# Review of a minibinder against a bacterial effector-binding domain

The target is the effector-binding domain of a bacterial transcription activator from Candidatus Izimaplasma.

Target sequence: MKHKIAEFEDRFFIGIEYEGGVKPGETGKFGQLWDDFLREDIKLLKDIPNKNKFIGLECYPPDFRESQTFDYYALLETNELVKKDGFSSKKLPKGKYLLFEINFDDIHNEIQQVYKHVKENNVNIHYGFDYEDYLQGQDYTKTGAILNFALKLEE

Starting binder sequence: SKDFDFDFKDYIEDDDDMDTAFKKVKKAFLKKAKENGVSESDASWGLLKVILALMGWMLENNK

Every structure and every outcome below was computed, not measured in an experiment.

## The N-terminal loop and the far end of helix 2

Trial 1 combined K2E, in the binder's N-terminal loop, with N62F, just past the end of its helix 2. Relative to the parent sequence, the pair was predicted to bind worse, so neither mutation was kept. K2 had only grazed the target's T27, and N62 its K119. The variant could not be placed with confidence, so its contacts are unknown. Binder residue D3, next to K2, already sat close to the target's E26, and another negative charge there may have been unwelcome.

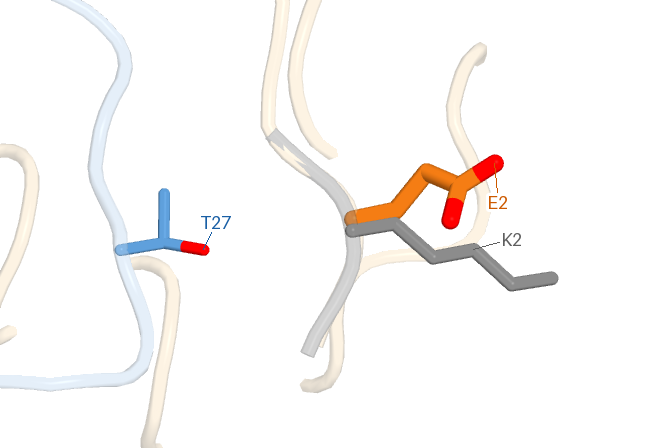
Close-up of K2E, with the old side chain in gray, the new one in orange and the target's T27 in blue. These views use one predicted model apiece and draw its polar contacts as dashes; the text goes by what most predictions agree on, which may be fewer bonds.

Trial 2 brought in F4W and G56N. Note re F4W with G56N: the pair was predicted to weaken affinity for the target, and the parent sequence stayed as it was. F4, in the loop, packed on the target's G25 and paired with it backbone to backbone. G56, on helix 2, lay near F64 and Y115 with little contact. The model gave no dependable position for either new side chain. The larger tryptophan may have crowded the loop, but the trial cannot separate the two changes.

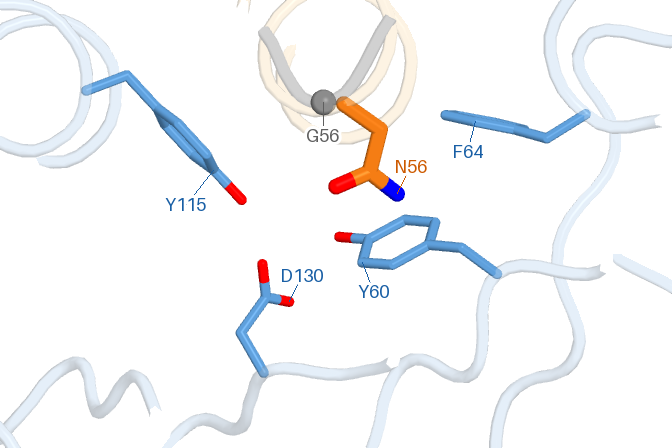
Close-up of G56N, laid onto the earlier design's pose, near the target's Y60, F64, Y115 and D130.

Trial 3 tested E60L alone, near the end of helix 2. Carrying E60L, the binder was predicted to be stronger than the parent sequence, and the mutation was carried forward. E60 had packed only on the target's R65. L60 packed on F64, R65 and Y127, and its backbone hydrogen-bonded to R65, while K9 lost its bond to the R65 backbone. A likely reason is that a greasy side chain suits the aromatic F64 and Y127 better than a charged one does.

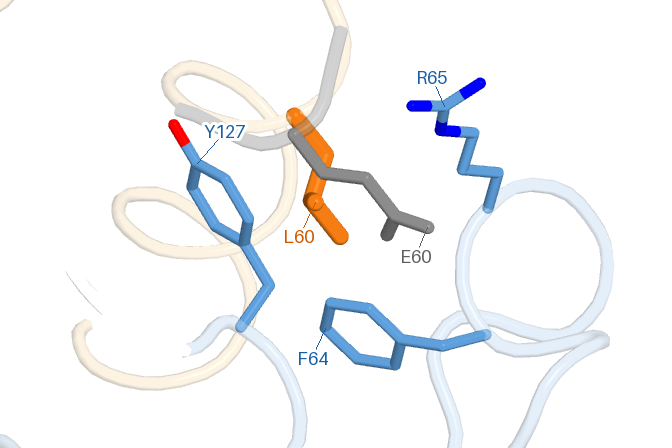
Close-up of E60L beside the target's F64, R65 and Y127.

## The loop phenylalanines and their helical neighbours

Trial 4 was F6V alone, in the N-terminal loop. Relative to the parent sequence, F6V was predicted to bind far worse, and F6 was retained. The phenylalanine had packed on the target's P24; where V6 would sit could not be predicted reliably. Aromatic rings pack well against proline, and valine, smaller and without a ring, probably covered P24 poorly.

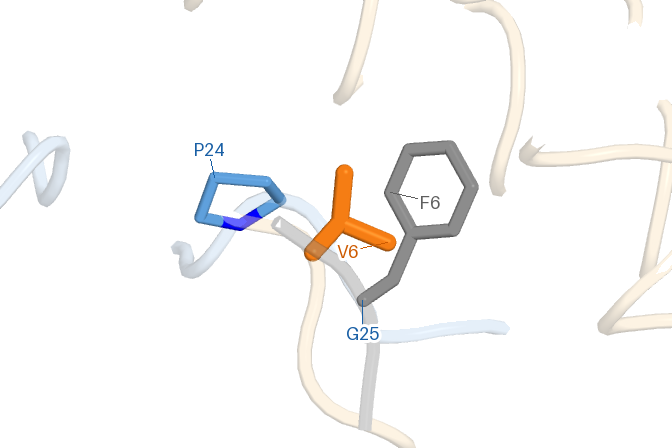
Close-up of F6V beside the target's P24 and G25.

Trial 5 joined F8Y, in the loop, to M55W, on helix 2. Note re F8Y with M55W: affinity for the target was predicted to weaken greatly, and both were dropped. F8 had packed on the target's Q68, and M55 on Q112 and Y115. No trustworthy arrangement emerged for the variant. Tryptophan is much bulkier than methionine and may not have fitted between the helices, though the share owed to F8Y is unknown.

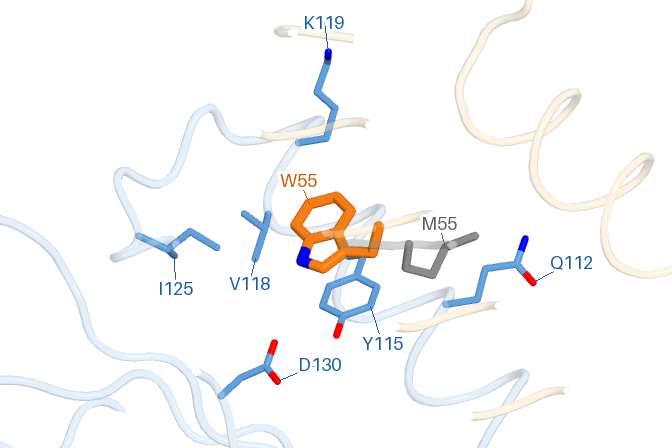
Close-up of M55W near the target's Q112, Y115, V118, K119, I125 and D130.

Trial 6 put F4Y in the loop and F22L on helix 1. Carrying both, the binder was predicted to be far weaker than the parent sequence, which remained in place. F4 had held G25 by packing and by backbone pairing, while F22 had packed on the target's H108, N109 and Q112. The variant's contacts could not be modelled with confidence. Leucine lacks the aromatic ring that F22 offered those residues, which may have contributed.

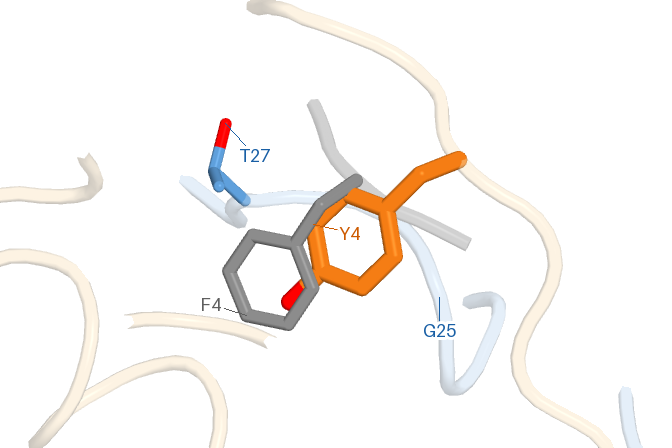
Close-up of F4Y beside the target's G25 and T27.

Trial 7 changed F6I and V50A together. Relative to the parent sequence, the pair was predicted to bind far worse, and neither was adopted. F6, from the loop, and V50, from helix 2, had both packed on the target's P24. The new interface was too uncertain to read. Both replacements were smaller than the originals, so P24 was probably left less well covered.

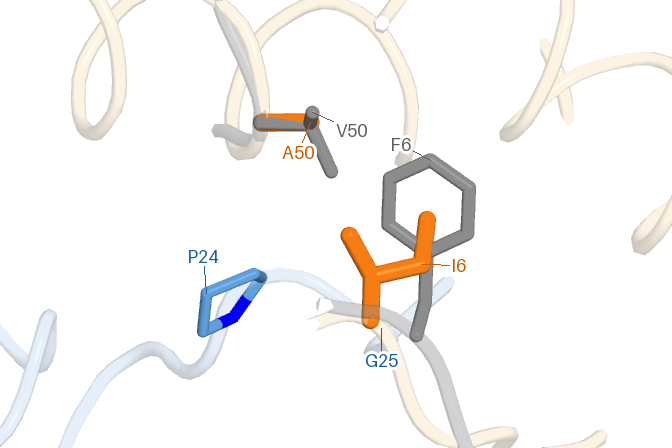
Close-up of F6I and V50A beside the target's P24 and G25.

Trial 8 introduced F8L, in the loop, and D42E, at the start of helix 2. Note re F8L with D42E: the pair was predicted to weaken affinity for the target, and the parent sequence was unchanged. Locally, little was lost. L8 still packed on Q68 and gained a backbone hydrogen bond to it, and E42 still packed on G28. Elsewhere, W45 lost its packing on W34, and L59 its packing on V118. These contacts do not clearly explain the result.

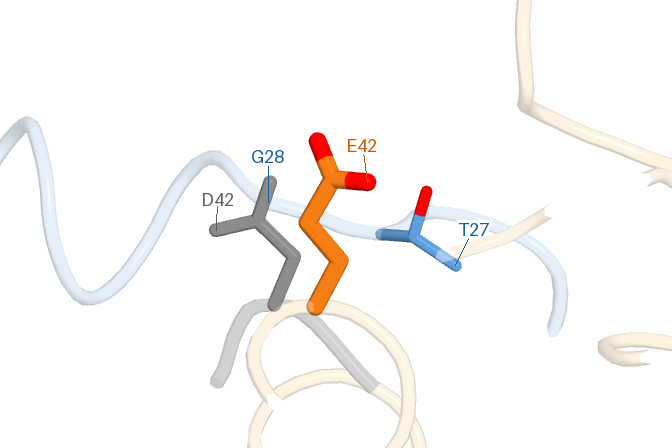
Close-up of D42E beside the target's T27 and G28.

Trial 9 paired F6D with F22L. Carrying both, the binder was predicted to be far weaker than the parent sequence, and both phenylalanines stayed. Once more F6 was the residue on P24, and F22 the one on H108, N109 and Q112. The variant had no reliable predicted pose. A charged aspartate is a poor substitute for an aromatic ring on proline, although F22L may have done part of the damage.

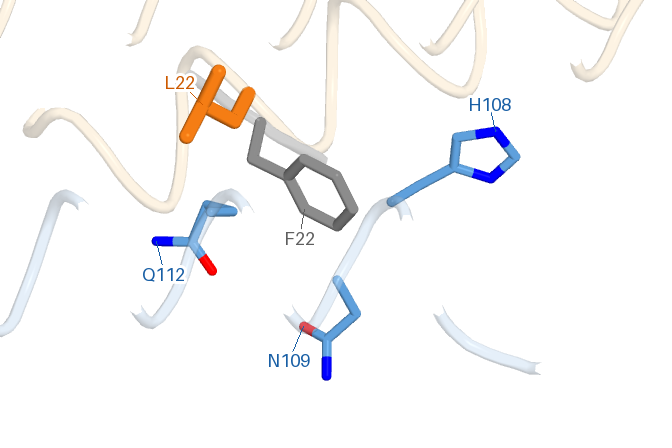
Close-up of F22L, laid onto the earlier design's pose, near the target's H108, N109 and Q112.

## The middle and end of helix 2, with the residues beside it

Trial 10 was L52M alone, in the middle of helix 2. Relative to the parent sequence, L52M was predicted to bind about the same, and L52 was kept. The leucine had packed on the target's E58, F70, I111 and F149; M52 held E58 and F70 but not I111 or F149. Nearby, I51 began to pack on H108, while L48 lost its backbone hydrogen bond to that residue. Both side chains are greasy and similar in size, which may be why the exchange mattered little.

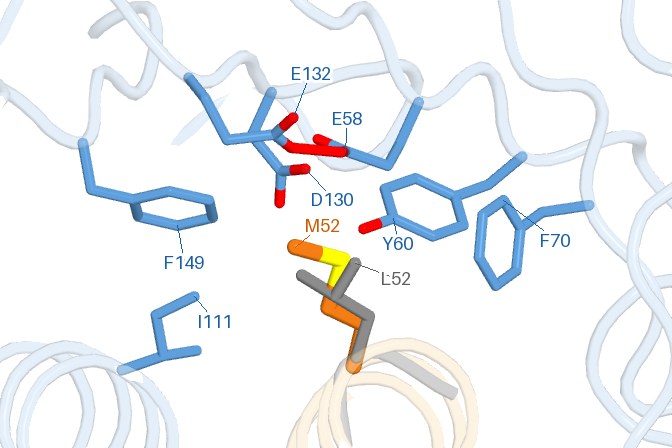
Close-up of L52M near the target's E58, Y60, F70, I111, D130, E132 and F149.

Trial 11 combined F4T, in the loop, with L60Y, on helix 2. Note re F4T with L60Y: affinity for the target was predicted to weaken greatly, and L60 remained in the parent sequence. F4 had packed on G25, and L60 on F64, R65 and Y127. The variant could not be placed securely. Threonine is far smaller than phenylalanine and may have left G25 exposed, but the effect of L60Y cannot be separated.

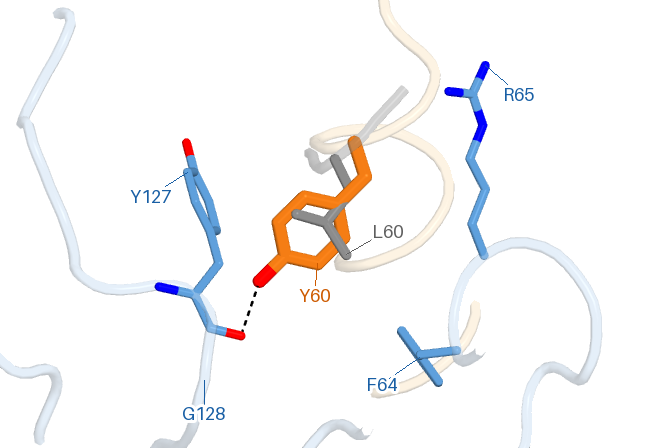
Close-up of L60Y near the target's F64, R65, Y127 and G128.

Trial 12 was F6N alone. Carrying F6N, the binder was predicted to be far weaker than the parent sequence, so the phenylalanine was retained. It had packed on P24, and no confident contacts could be given for the asparagine. A small, polar side chain probably offers little to a greasy proline.

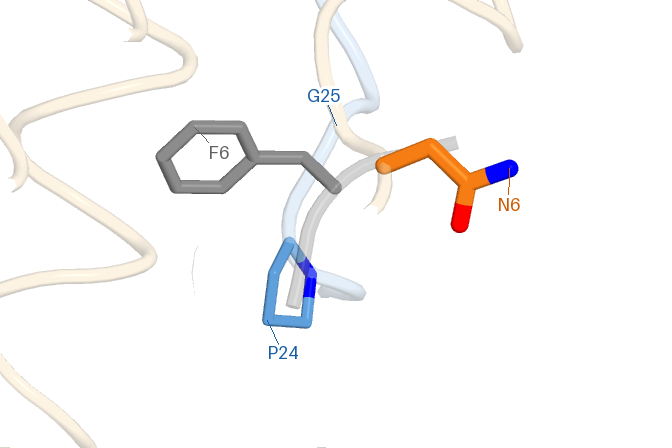
Close-up of F6N, laid onto the earlier design's pose, beside the target's P24 and G25.

Trial 13 joined F22Y, on helix 1, to G56R, on helix 2. Relative to the parent sequence, the pair was predicted to bind far better, and both mutations were carried forward. Y22 kept the packing of F22 on H108, N109 and Q112 and added a hydrogen bond to the backbone of N109. G56 had scarcely met the target, whereas R56 packed on Y60, F64, Y115 and Y127, formed a salt bridge with D130, and hydrogen-bonded to Y115 and to the backbone of H126 and Y127. D3 also gained a bond to T27. The long arginine probably covered an aromatic patch that glycine had left open, but the trial does not divide the gain between the mutations.

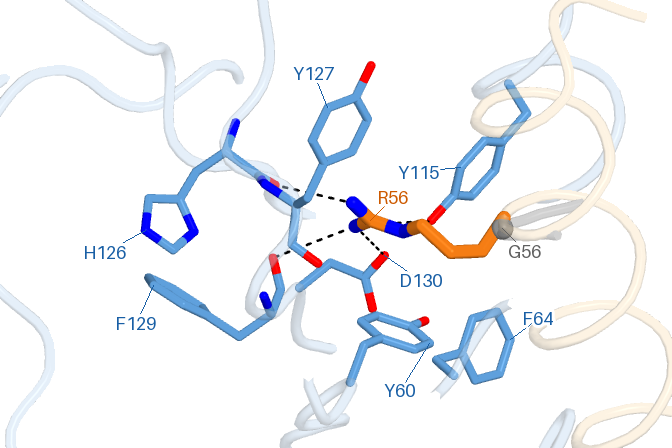
Close-up of G56R near the target's Y60, F64, Y115, H126, Y127, F129 and D130.

## From the loop's outer end to the faces of both helices

Trial 14 tested D3E, in the loop, with M55A, on helix 2. Note re D3E with M55A: affinity for the target was predicted to weaken greatly, and neither was kept. D3 had hydrogen-bonded to T27 and its backbone; E3 only skimmed G25 and E26. A55 still packed on Y115 but no longer on Q112. Elsewhere, M18 lost K116, A53 lost F70, and W57 lost its bond to the R65 backbone. With the T27 bonds gone, nothing may have offset the like charge of E26.

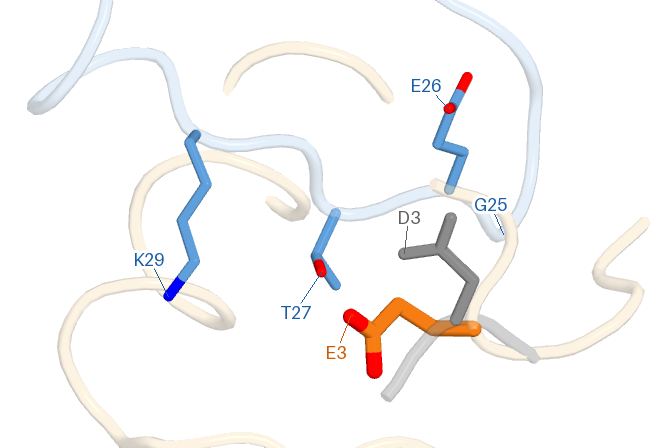
Close-up of D3E near the target's G25, E26, T27 and K29.

Trial 15 made L47S and L52V, both on helix 2. Carrying both, the binder was predicted to be weaker than the parent sequence, which did not change. S47 exchanged packing on H108 for a hydrogen bond to it. V52 packed on F70 and I111 but lost E58 and F149. F8 gained a backbone hydrogen bond to Q68 and F29 began to pack on T27, while R56 lost its bond to Y115. Both new side chains were smaller, so reduced greasy coverage is a plausible cause.

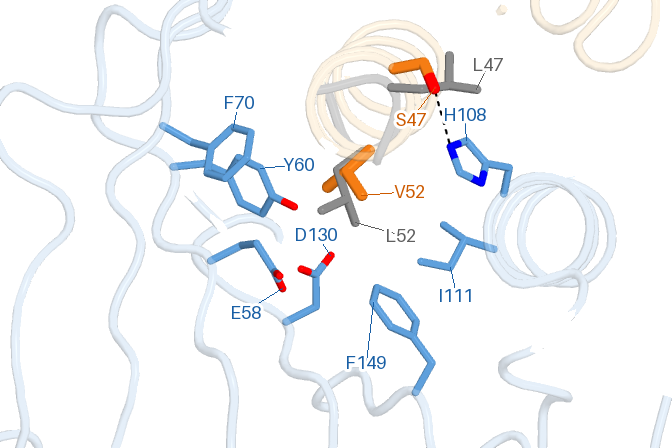
Close-up of L52V and L47S near the target's E58, Y60, F70, H108, I111, D130 and F149.

Trial 16 placed K49M and W57Q on helix 2. Relative to the parent sequence, the pair was predicted to bind better, and both were carried forward. K49 had packed on V22, E26 and F30 and hydrogen-bonded to Y18 and to the backbone of E26. M49 gave up those bonds and packed on V22, F30, F70 and Y72. W57 had packed on R65 and bonded to its backbone, whereas Q57 made only slight contact with F64 and R65. Methionine's greasy side chain probably suited that mostly nonpolar pocket, though W57Q was not tested apart.

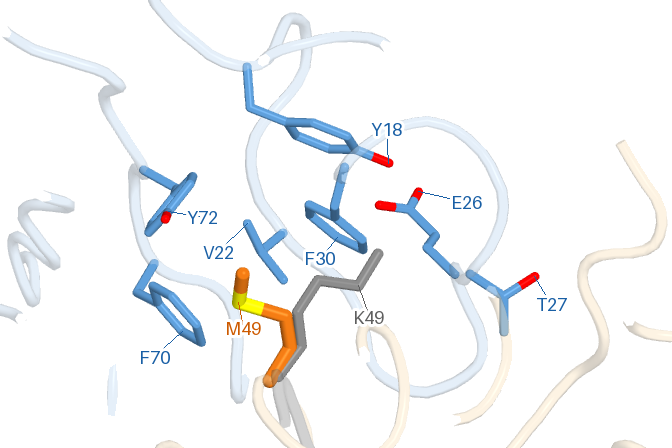
Close-up of K49M near the target's Y18, V22, E26, T27, F30, F70 and Y72.

Trial 17 combined G46T and R56L on helix 2. Note re G46T with R56L: the pair was predicted to leave affinity for the target about as it was, and R56 stayed. T46 packed on T27 and hydrogen-bonded to the backbone of G28. L56 still packed on Y60, F64 and Y127 but lost Y115, the salt bridge with D130 and the arginine's hydrogen bonds. D42 gained a salt bridge with the target's K29, while F4 and F6 lost their packing on G25 and P24. Leucine's greasy contact with the aromatic patch may have made up for some of the lost polar bonds, or G46T may have helped.

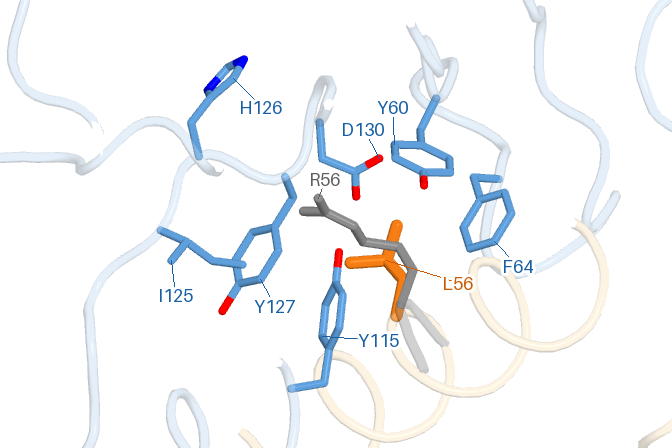
Close-up of R56L near the target's Y60, F64, Y115, I125, H126, Y127 and D130.

Trial 18 paired F6G, in the loop, with L48M, on helix 2. Carrying both, the binder was predicted to be weaker than the parent sequence, and both were set aside. G6 had only marginal contact with P24 and Q68. M48 kept I107 and added I111, but S44 lost its backbone hydrogen bond to H108 and D3 its bond to T27. Glycine has no side chain to cover P24, which probably counted against the pair.

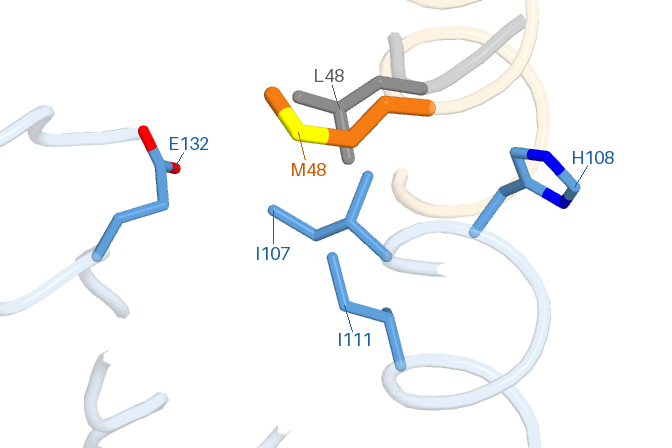
Close-up of L48M near the target's I107, H108, I111 and E132.

Trial 19 put D19Y on helix 1 and W45L on helix 2. Relative to the parent sequence, the pair was predicted to bind worse, and neither was adopted. D19 had formed a salt bridge with K116 and hydrogen bonds to Q112 and Q113; Y19 only packed on Q112. W45 had packed on F30, G31 and W34, and L45 kept F30 alone. Y22 also lost its bond to the N109 backbone. Tyrosine cannot replace aspartate's negative charge opposite K116, and leucine is smaller than tryptophan, so either change could have contributed.

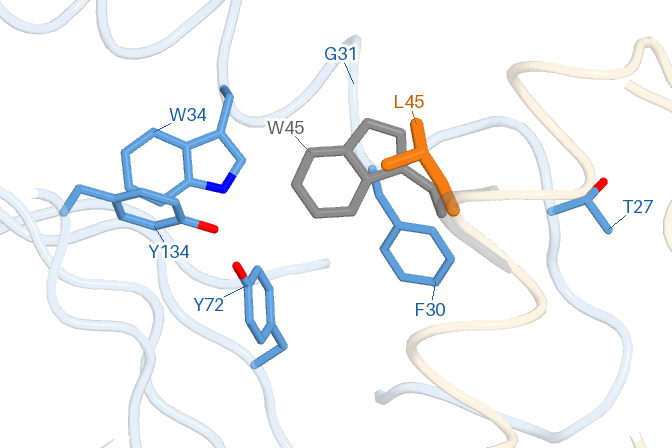
Close-up of W45L near the target's T27, F30, G31, W34, Y72 and Y134.

The best design overall was the parent sequence from trial 16, which differs from the start by F22Y, K49M, G56R, W57Q and E60L. It was predicted to bind far better than the starting design.

Final binder sequence: SKDFDFDFKDYIEDDDDMDTAYKKVKKAFLKKAKENGVSESDASWGLLMVILALMRQMLLNNK

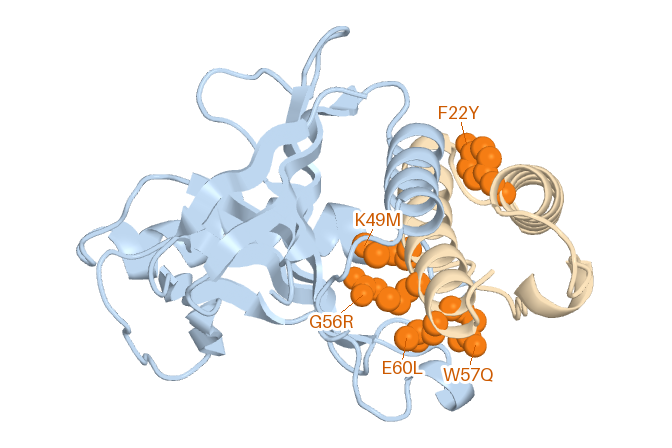
The whole final complex, with the target in pale blue, the binder in pale orange and the side chains that differ from the start as orange spheres.

## What this target wants from a binder

The predictions favor phenylalanine at binder position 6, against the target's P24. Valine and asparagine were each predicted to do far worse there alone, and isoleucine, aspartate and glycine all belonged to losing pairs. Phenylalanine also looks worth keeping at position 4, beside G25, and at position 8, beside Q68, though their replacements were only tested alongside other changes. Aspartate at position 3 can hold T27, and the one trial of glutamate there, made with M55A, fared badly in the predictions.

On helix 1, position 22 seems to want a ring over H108, N109 and Q112. Tyrosine came with a large predicted gain shared with G56R, while leucine was twice part of a losing pair. Aspartate at position 19 suits the positive charge of K116, with the caution that its only replacement was tested together with W45L.

On helix 2, the clearest single predicted gain was leucine at position 60, against F64 and Y127. Position 56 favors a long side chain over Y60, F64 and Y127. Arginine also reaches D130, but leucine there, with G46T, came out about level, so the salt bridge may not be essential. Methionine at position 49 fits V22, F30, F70 and Y72, with its credit shared with W57Q. Position 52 tolerated methionine in place of leucine. At position 55, methionine's intermediate size looks suitable, since tryptophan and alanine both belonged to losing pairs, and tryptophan at position 45 gives broad cover over F30, G31 and W34.

The predictions advise against small or polar replacements at position 6 and, more tentatively, against extra negative charge near E26 and trimming the greasy side chains of helix 2 that face the target. Where mutations were only tried together, testing each alone would show which one matters.